User: This nanobody is designed against the CRISPR-associated endonuclease Cas2 from Gluconobacter.

Target sequence: MTSWIVSYDLRNAEGSQDYQPLWDYLKAHGAHRVQKSLWFLASPLSAKDLTKMLQSLIHPKDRILVAELVTNSWWVNAMPGTNDWVKANPPSR

Starting binder: QVQLVESGGGLVQAGGSLRLSCAASGFTSDPYITAWYRQAPGKEREWVAAIFRRFGSIKYADSVKGRFTISRDNAKNTVYLQMNSLKPEDTAVYYCYVFNRLAYWGQGTQVTVSA

Modelled complex:
């Protein structure tokens, strides 16, 4: 299991039903929303494979970035529950 | 009640072929993702191939591209994995995976590729 940062820019409004598969995926896999367009997600997939999966749930021209969350990470005013999430899903390095 | 039942696993010599099947039942609509994963002993479960409902795309892990083919028969609610040119490294338990609001997993079928 690796802890990932997932960030996106979506062309359509986030409330659009066109993105329901993305929201369902993030919820079903225990993702935590840290900022408006940034989530933490634990997954056994590589960054490349996780990106392939997520990209196929959004518009082809939407932007998405997947990066590894490492211990040398810091945040201020993250959404409630972020520290608890990281404690439950600690970075591997 | 959603059920996924894999079949078609077995023992095969390197260079051989197998076709895995996953019969799905209990779904009311086409899932967002239909996929195969595999897990070798002592390793984490890895993705192999997927069909995405949105845009009808099919994607493969680099390690199986050109050798494996995922397909679906919508009339039978069954997804297949045709595995050709099998290698000992392909030895694993293969899991059917379906995502439709929730993630559903089959119980897995063993594939063993001998030298």
């Amino acid at each position: 299991m690796t802890s990932w940062i997932v960030s996106y820019d979506l062309r359509n409004a986030e409330g659009s039903q066109d993105y329901q598969p993305l929201w369902d995926y993030l919820k079903a896999h225990g993702a935590h929303r840290v900022q408006k367009s940034l989530w933490f997600l634990a997954s056994p997939l590589s960054a490349k494979d996780l990106t392939k999966m997520l990209q196929s749930l959004i518009h082809p021209k939407d932007r998405i970035l997947v990066a590894e969350l490492v211990t040398n990470s810091w945040w201020v005013n993250a959404m409630p529950g972020t520290n608890d999430w990281v404690k439950a899903n600690p970075p591997s390095r | 009640q959603v059920q996924l039942v894999e079949s078609g696993g077995g023992l095969v010599q390197a260079g051989g072929s197998l076709r895995l099947s996953c019969a799905a039942s209990g779904f009311t609509s086409d899932p967002y993702i239909t996929a195969w994963y595999r897990q070798a002993p002592g390793k984490e479960r890895e993705w192999v191939a997927a069909i995405f409902r949105r845009f009808g795309s099919i994607k493969y892990a680099d390690s199986v591209k050109g050798r494996f083919t995922i397909s679906r028969d919508n009339a039978k609610n069954t997804v297949y994995l045709q595995m050709n040119s099998l290698k000992p490294e392909d030895t694993a338990v293969y899991y059917c995976y379906v995502f439709n609001r929730l993630a559903y997993w089959g119980q897995g079928t063993q594939v063993t590729v001998s030298a």

How does it sit on the target?

Advisor: The structures, and every verdict on whether binding goes up, goes down or stays put, are computed rather than measured.

The binder covers a mostly helical surface. Its Y32, Y97, F99 and R101 meet the target stretch from P21 to H29, while its I33, W47 and F52 gather around target M53. From CDR2, R54 reaches the target backbone and F55 rests on target P60. The framework contributes too: E44 contacts target M1 and P44, and D62 forms salt bridges with target K48 and K52.

User: Binder F99, in CDR3, lies against target D24, Y25, A28 and H29. For the F99Y mutant, which way does binding move, if at all?

Advisor: Downward: binding is predicted to deteriorate. The mutant has no reliable placement on the target. Tyrosine adds only a hydroxyl, so this site may lack the room or a hydrogen-bond partner for it.

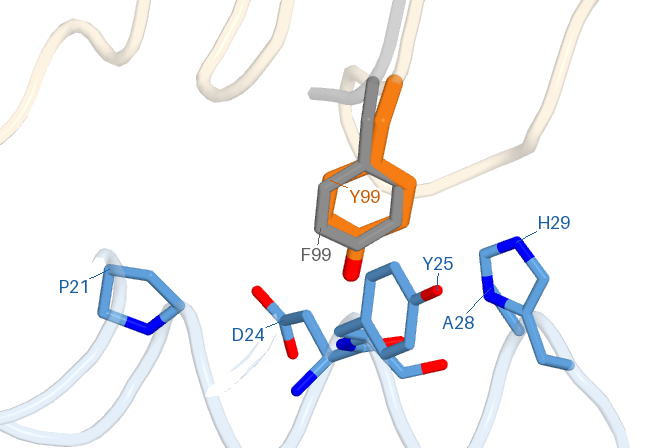
F99Y is shown with target P21, D24, Y25, A28 and H29, the old side chain gray, the new one orange and the target residues blue. The close-ups each come from a single predicted structure, whose polar contacts are dashed; the description keeps to bonds found in a majority of the models.

User: What happens to affinity with F55Y/F99W, which changes that same ring and the one on target P60?

Advisor: Predicted affinity falls, and no clear bound arrangement emerges. Tryptophan may be too bulky against the helix, though either mutation could be responsible.

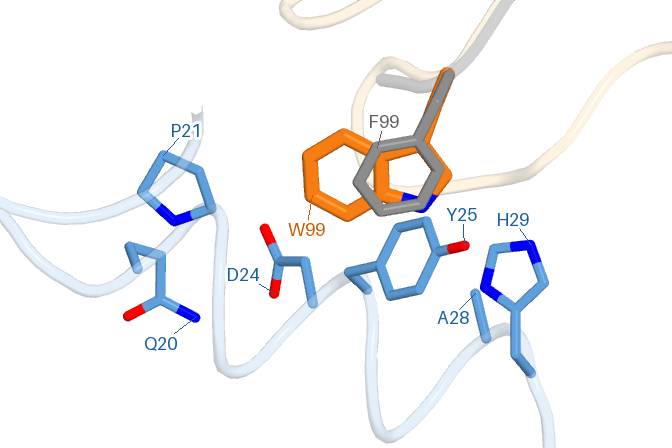
F99W is laid onto the earlier design's pose beside target Q20, P21, D24, Y25, A28 and H29.

User: Binder R54 hydrogen-bonds to the backbone of target D18 and L57 and touches I58, while binder R101 forms a salt bridge with target D24. Should I worry about R54L/R101K?

Advisor: No, it seems to leave predicted binding alone. L54 trades the hydrogen bonds for packing against target L57 and I58, and K101 only grazes target D24 and A28. Neither arginine looks indispensable, but without a gain the starting binder remains the working design.

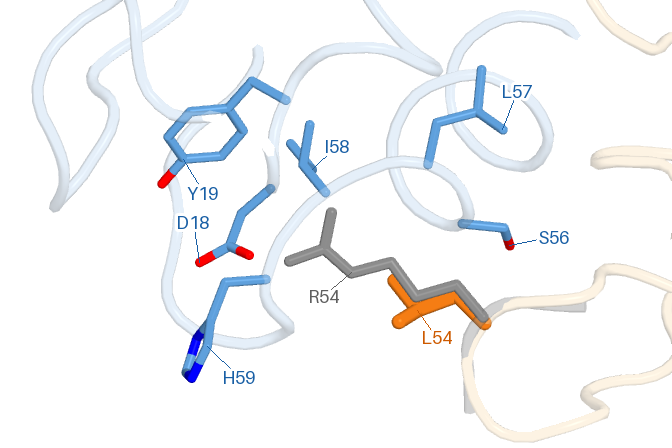
R54L is shown with target D18, Y19, S56, L57, I58 and H59.

User: Binder F52 sits on target M53 and S56, and binder Y97 hydrogen-bonds to target H29. Would you expect F52V/Y97P to help engagement?

Advisor: No, it is predicted to hinder engagement, and the binder's position becomes uncertain. Valine offers less packing surface, while proline lacks the hydroxyl and may distort the strand entering CDR3. Either could explain the loss.

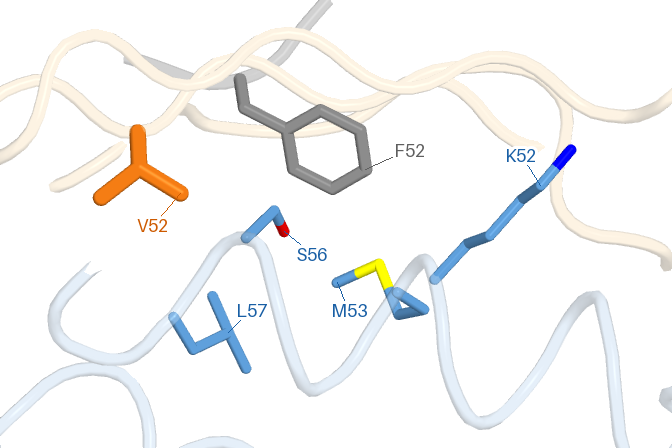
F52V is shown with target K52, M53, S56 and L57.

User: F52G/F99Y alters the rings against target M53 and Y25, respectively. What is the direction of any change?

Advisor: Downward: modelled binding deteriorates, with no dependable contacts to inspect. F99Y is already unfavorable alone, so the cost of removing the F52 side chain cannot be separated out.

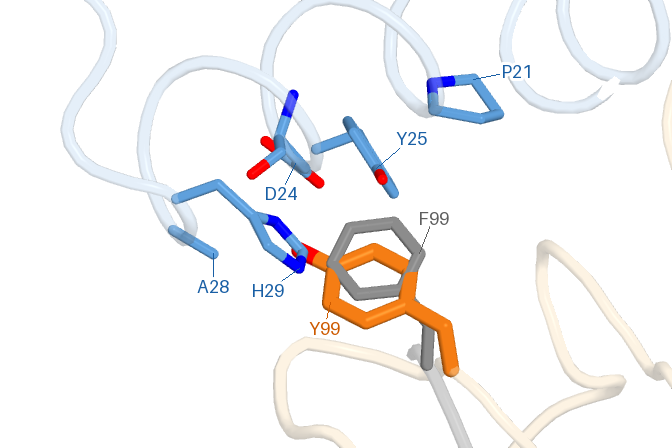
F99Y appears beside target P21, D24, Y25, A28 and H29.

User: In CDR2, F52 covers target M53 and S56, and S57 just brushes that same serine. What does F52P/S57G do to affinity?

Advisor: Computed affinity falls, and the mutant finds no convincing fit. Losing the ring may uncover the methionine, and both proline and glycine could change the loop's shape.

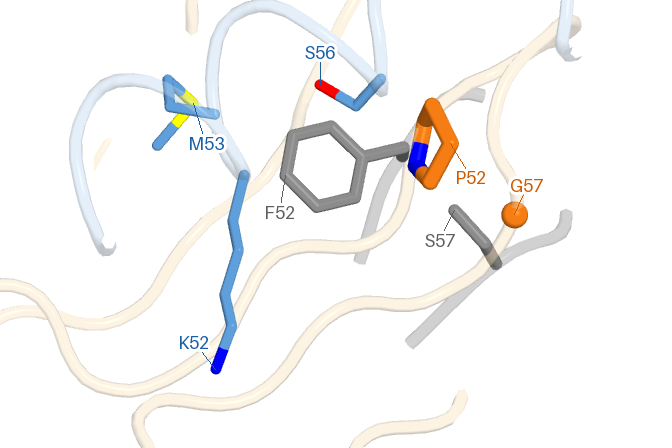
F52P/S57G is shown with target K52, M53 and S56.

User: F99V puts a small hydrophobic residue in place of the ring by target Y25 and H29. Should I worry about binding?

Advisor: Yes, it is predicted to worsen. No trustworthy complex results, but valine probably cannot span the surface that phenylalanine covers. Together with F99Y, this suggests that both shape and nonpolar character matter here.

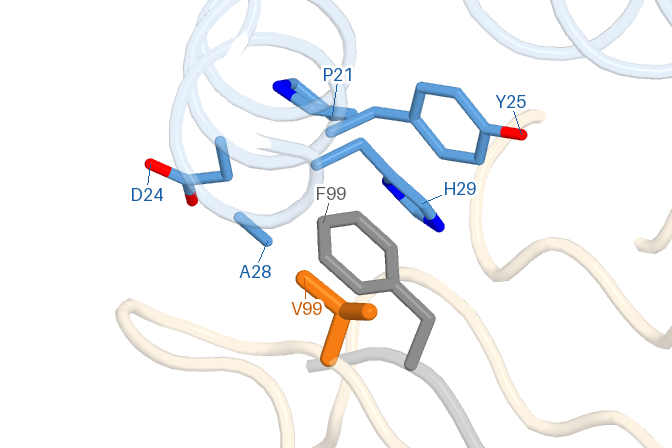
F99V is shown with target P21, D24, Y25, A28 and H29.

User: Would F99K/L102A help engagement? It replaces that ring along with a CDR3 leucine that skims target A28.

Advisor: No, it is expected to hinder engagement, and the binding geometry is unresolved. Partly burying a charge at binder position 99 could be costly even with target D24 nearby, although L102A may contribute.

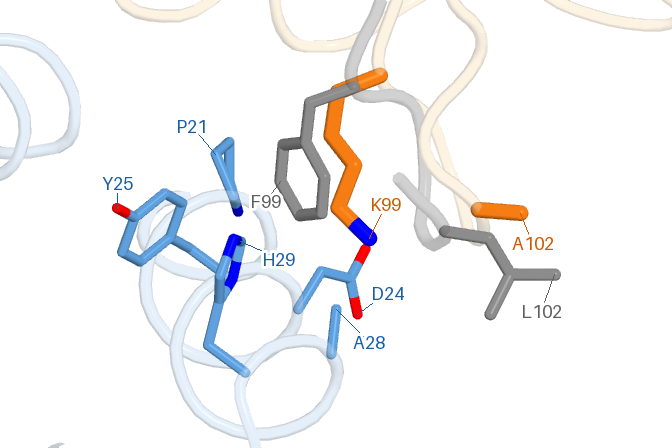
F99K/L102A is shown with target P21, D24, Y25, A28 and H29.

User: R54I replaces only the arginine that bonds to the backbone of target D18 and L57. Which way does binding go?

Advisor: Downward: predicted binding deteriorates, without a settled pose. Lost hydrogen bonds seem an incomplete explanation, since R54L/R101K loses them too and holds level. Isoleucine's branching next to the backbone may fit less well than leucine's shape, or R101K may compensate in that pair.

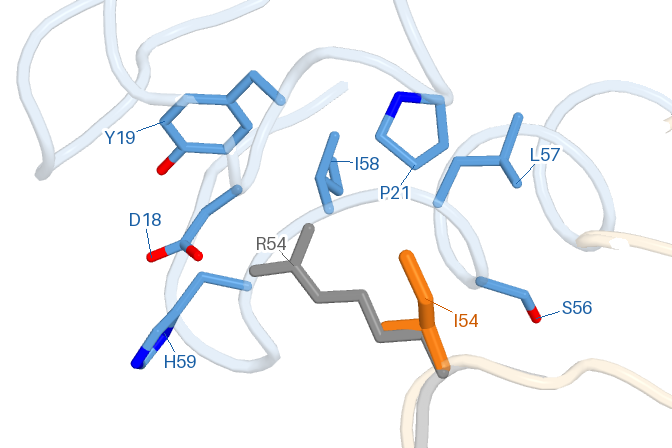
R54I is shown with target D18, Y19, P21, S56, L57, I58 and H59.

User: R54S/K59I changes that arginine and binder K59, which leans on target K52 and hydrogen-bonds to target Q55 and S56. What happens to affinity?

Advisor: Predicted affinity holds about steady, and the pair is not kept. S54 touches target S56 and bonds to its backbone, while I59 meets target D49. Binder W47 exchanges target K52 and M53 for L45, binder F52 picks up target K52, and binder E44 leaves target P44. The interface appears to shift into a comparable fit.

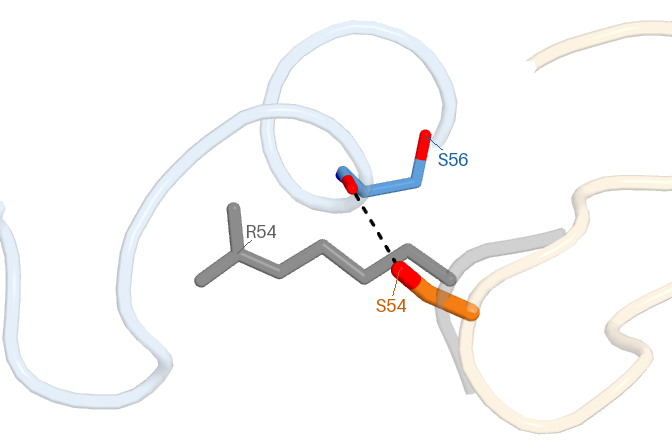
R54S is shown near target S56, with the old binder laid onto the new pose.

User: F52L/F99W swaps the phenylalanines on target M53 and Y25. I'm worried it might wreck binding. Should I be?

Advisor: Yes, binding is predicted to worsen, and the new contacts cannot be assigned. One side chain shrinks and the other grows, so a gap or crowding is plausible. Neither mutation is isolated here.

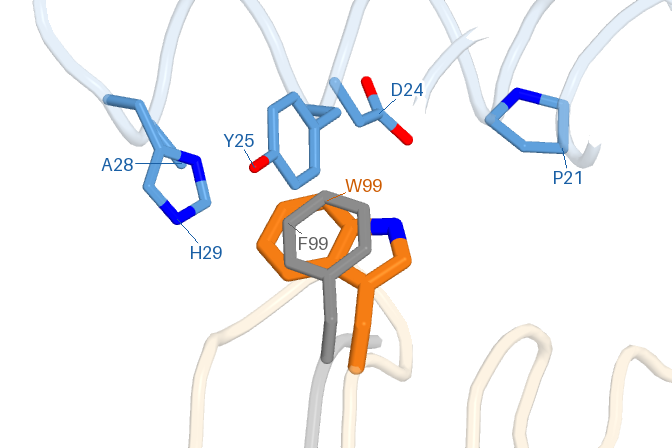
F99W is shown with target P21, D24, Y25, A28 and H29.

User: Binder F55 rests on target P60, and binder S57 hardly reaches target S56. Would you expect F55W/S57Y to help?

Advisor: No, the prediction is poorer engagement, with no well-defined docking. Two larger side chains close together may crowd CDR2.

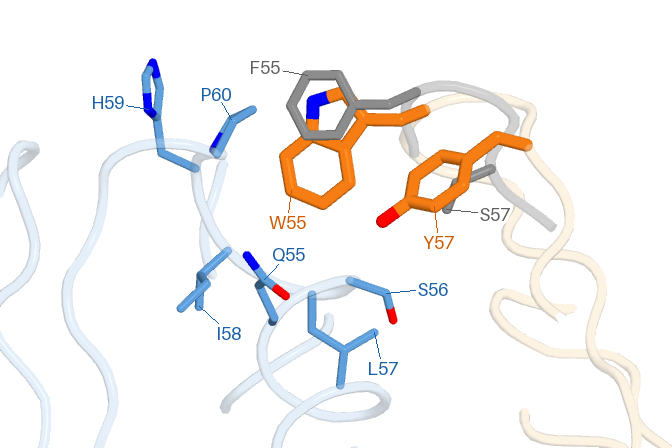
F55W/S57Y is shown with target Q55, S56, L57, I58, H59 and P60.

User: I33, in CDR1, nestles among target Y25, M53 and L57. For I33V/F55I, which also replaces the ring on target P60, how does binding move?

Advisor: Downward: computed binding deteriorates, and the placement is unreliable. Valine is one carbon smaller and may underfill that hydrophobic patch, but F55I could share the blame.

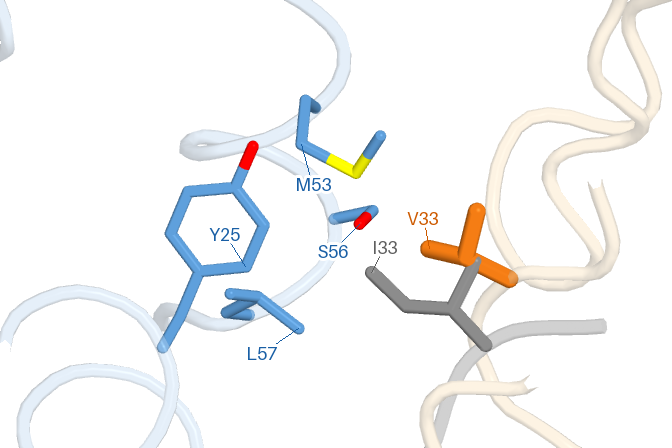
I33V is shown with target Y25, M53, S56 and L57.

User: A103, in CDR3, makes only glancing contact with target A28 and H29. What happens to affinity when A103V is introduced?

Advisor: Predicted affinity rises, and this mutant becomes the working design. V103 now presses against target H29, and elsewhere binder A50 gains contact with target M53. The added methyl groups probably fill spare space beside the histidine ring, extending the packing at the interface edge.

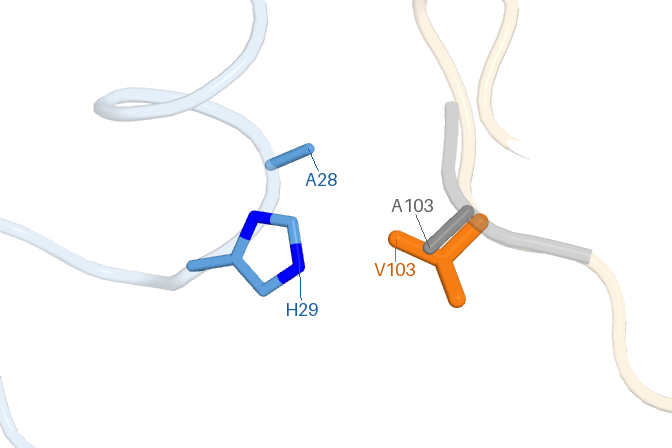
A103V is shown with target A28 and H29.

User: With V103 in place, binder F55 still lies on target P60 and binder R101 against target D24. Should F55Q/R101G worry me?

Advisor: No, it is predicted to enhance binding, and both mutations join the working design. Binder Q55 settles against target S56, while G101 scarcely reaches target D24. Binder Y32 gives up its packing and hydrogen bond with D24 and meets target L57. Binder I33 gains contact with target M53 and binder R54 bonds to the L57 backbone, though binder W47 loses target K52.

Removing two bulky side chains may let the binder sit better around M53 and L57, but neither mutation can take the credit alone.

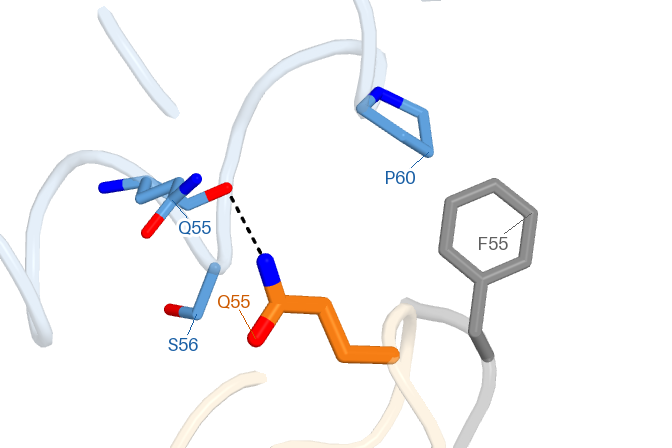
Binder F55Q is shown with target Q55, S56 and P60.

User: Binder Y32 now touches target P21 and L57, and binder I33 touches target Y25, M53 and L57. Would Y32L/I33L help engagement?

Advisor: No, it is predicted to hinder engagement severely, leaving no credible bound structure. Both replacements are hydrophobic, which suggests that this patch needs a particular shape: the flat tyrosine ring, the isoleucine branch, or both.

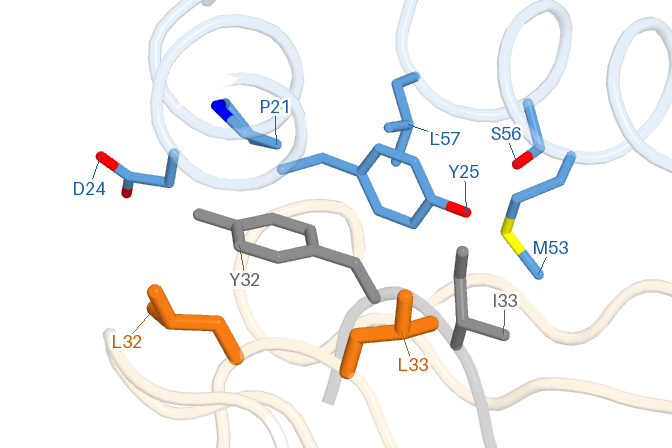
Y32L/I33L is shown with target P21, D24, Y25, M53, S56 and L57.

User: Binder Q55 contacts target S56, and binder G101 lies at the fringe of target D24. For Q55F/G101K, what is the direction of any change?

Advisor: Downward: modelled binding deteriorates, so Q55 and G101 stay. F55 returns to target P60, and K101 only brushes target D24 and A28. Binder Y32 regains D24 and binder W47 regains target K52, while binder Y32, R54 and F99 all lose contacts with target L57. This reversal supports the idea that sitting close to L57 is worth more than the restored contacts, though again two positions change together.

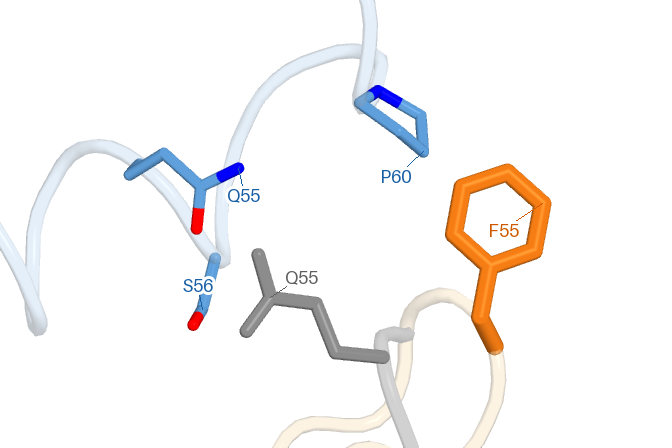
Binder Q55F is shown with target Q55, S56 and P60.

User: Neither D30 in CDR1 nor G56 in CDR2 has a lasting contact with the target. What does D30S/G56N do to affinity?

Advisor: Predicted affinity rises, and the working design takes both mutations. Neither new residue holds onto the target, although binder W47 recovers its contact with target K52. The contacts do not really explain the gain; an effect on loop shape or charge is possible.

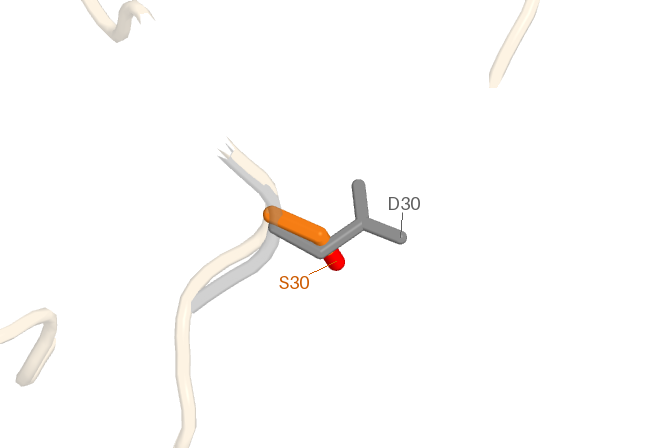
D30S is shown with no target residue close enough to draw.

User: Binder R54 bonds to the backbone of target D18 and L57, and binder Y97 to target H29. Should I worry about R54K/Y97W?

Advisor: Yes, binding is predicted to worsen sharply, and the binder cannot be placed with confidence. Lysine keeps the charge but lacks arginine's forked hydrogen-bonding group, while tryptophan drops the hydroxyl and adds bulk near H29. Some R54 replacements are tolerated in earlier pairs, which casts suspicion on Y97W, but R54I shows that changing the arginine alone can also hurt.

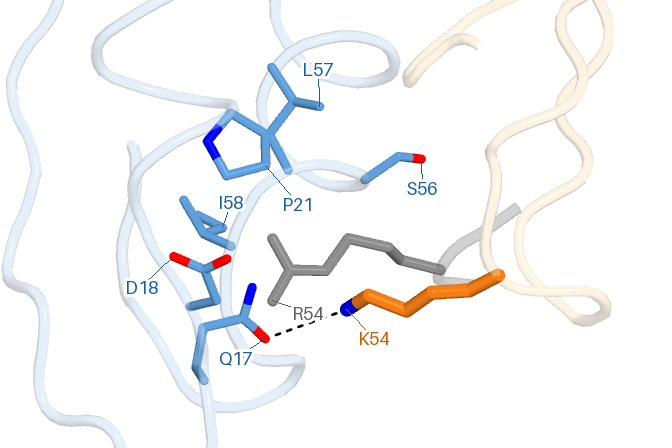
R54K is shown with target Q17, D18, P21, S56, L57 and I58.

User: Which design comes out best overall?

Advisor: The one carrying D30S/F55Q/G56N/R101G/A103V. It is predicted to bind far better than the start, and its interface is modelled with confidence.

Final binder: QVQLVESGGGLVQAGGSLRLSCAASGFTSSPYITAWYRQAPGKEREWVAAIFRRQNSIKYADSVKGRFTISRDNAKNTVYLQMNSLKPEDTAVYYCYVFNGLVYWGQGTQVTVSA

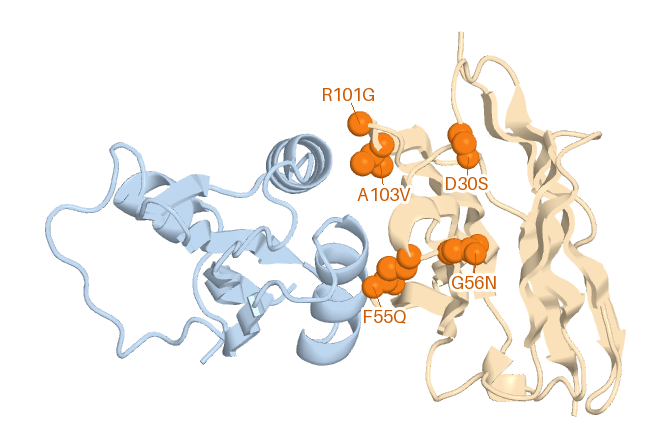
The whole final complex is shown with the target pale blue, the binder pale orange and the side chains that differ from the start as orange spheres.

User: What does this target want from a binder?

Advisor: The predictions favor closely fitted hydrophobic cover over target P21, Y25, M53 and L57, supplied by binder Y32, I33, W47, F52 and F99. The case for phenylalanine is clearest at 99, where tyrosine and valine each do worse alone; support for Y32, I33 and F52 comes from paired mutations. At target H29, they favor a hydrogen bond from binder Y97 and compact packing from V103.

Around that core, the favored design has polar contacts: binder R54 and E44 bond to the target backbone, and binder D62 pairs with target K48. Glutamine at binder 55 with glycine at 101 does better than phenylalanine with a long positive side chain, even though target D24 is acidic. Binder S30 and N56 help as a pair, apparently indirectly.

The predictions argue against resizing the core side chains, adding polarity at 99 or placing isoleucine at 54. Pairs that put proline at 52 or 97, or tryptophan at 55, 97 or 99, are also disfavored.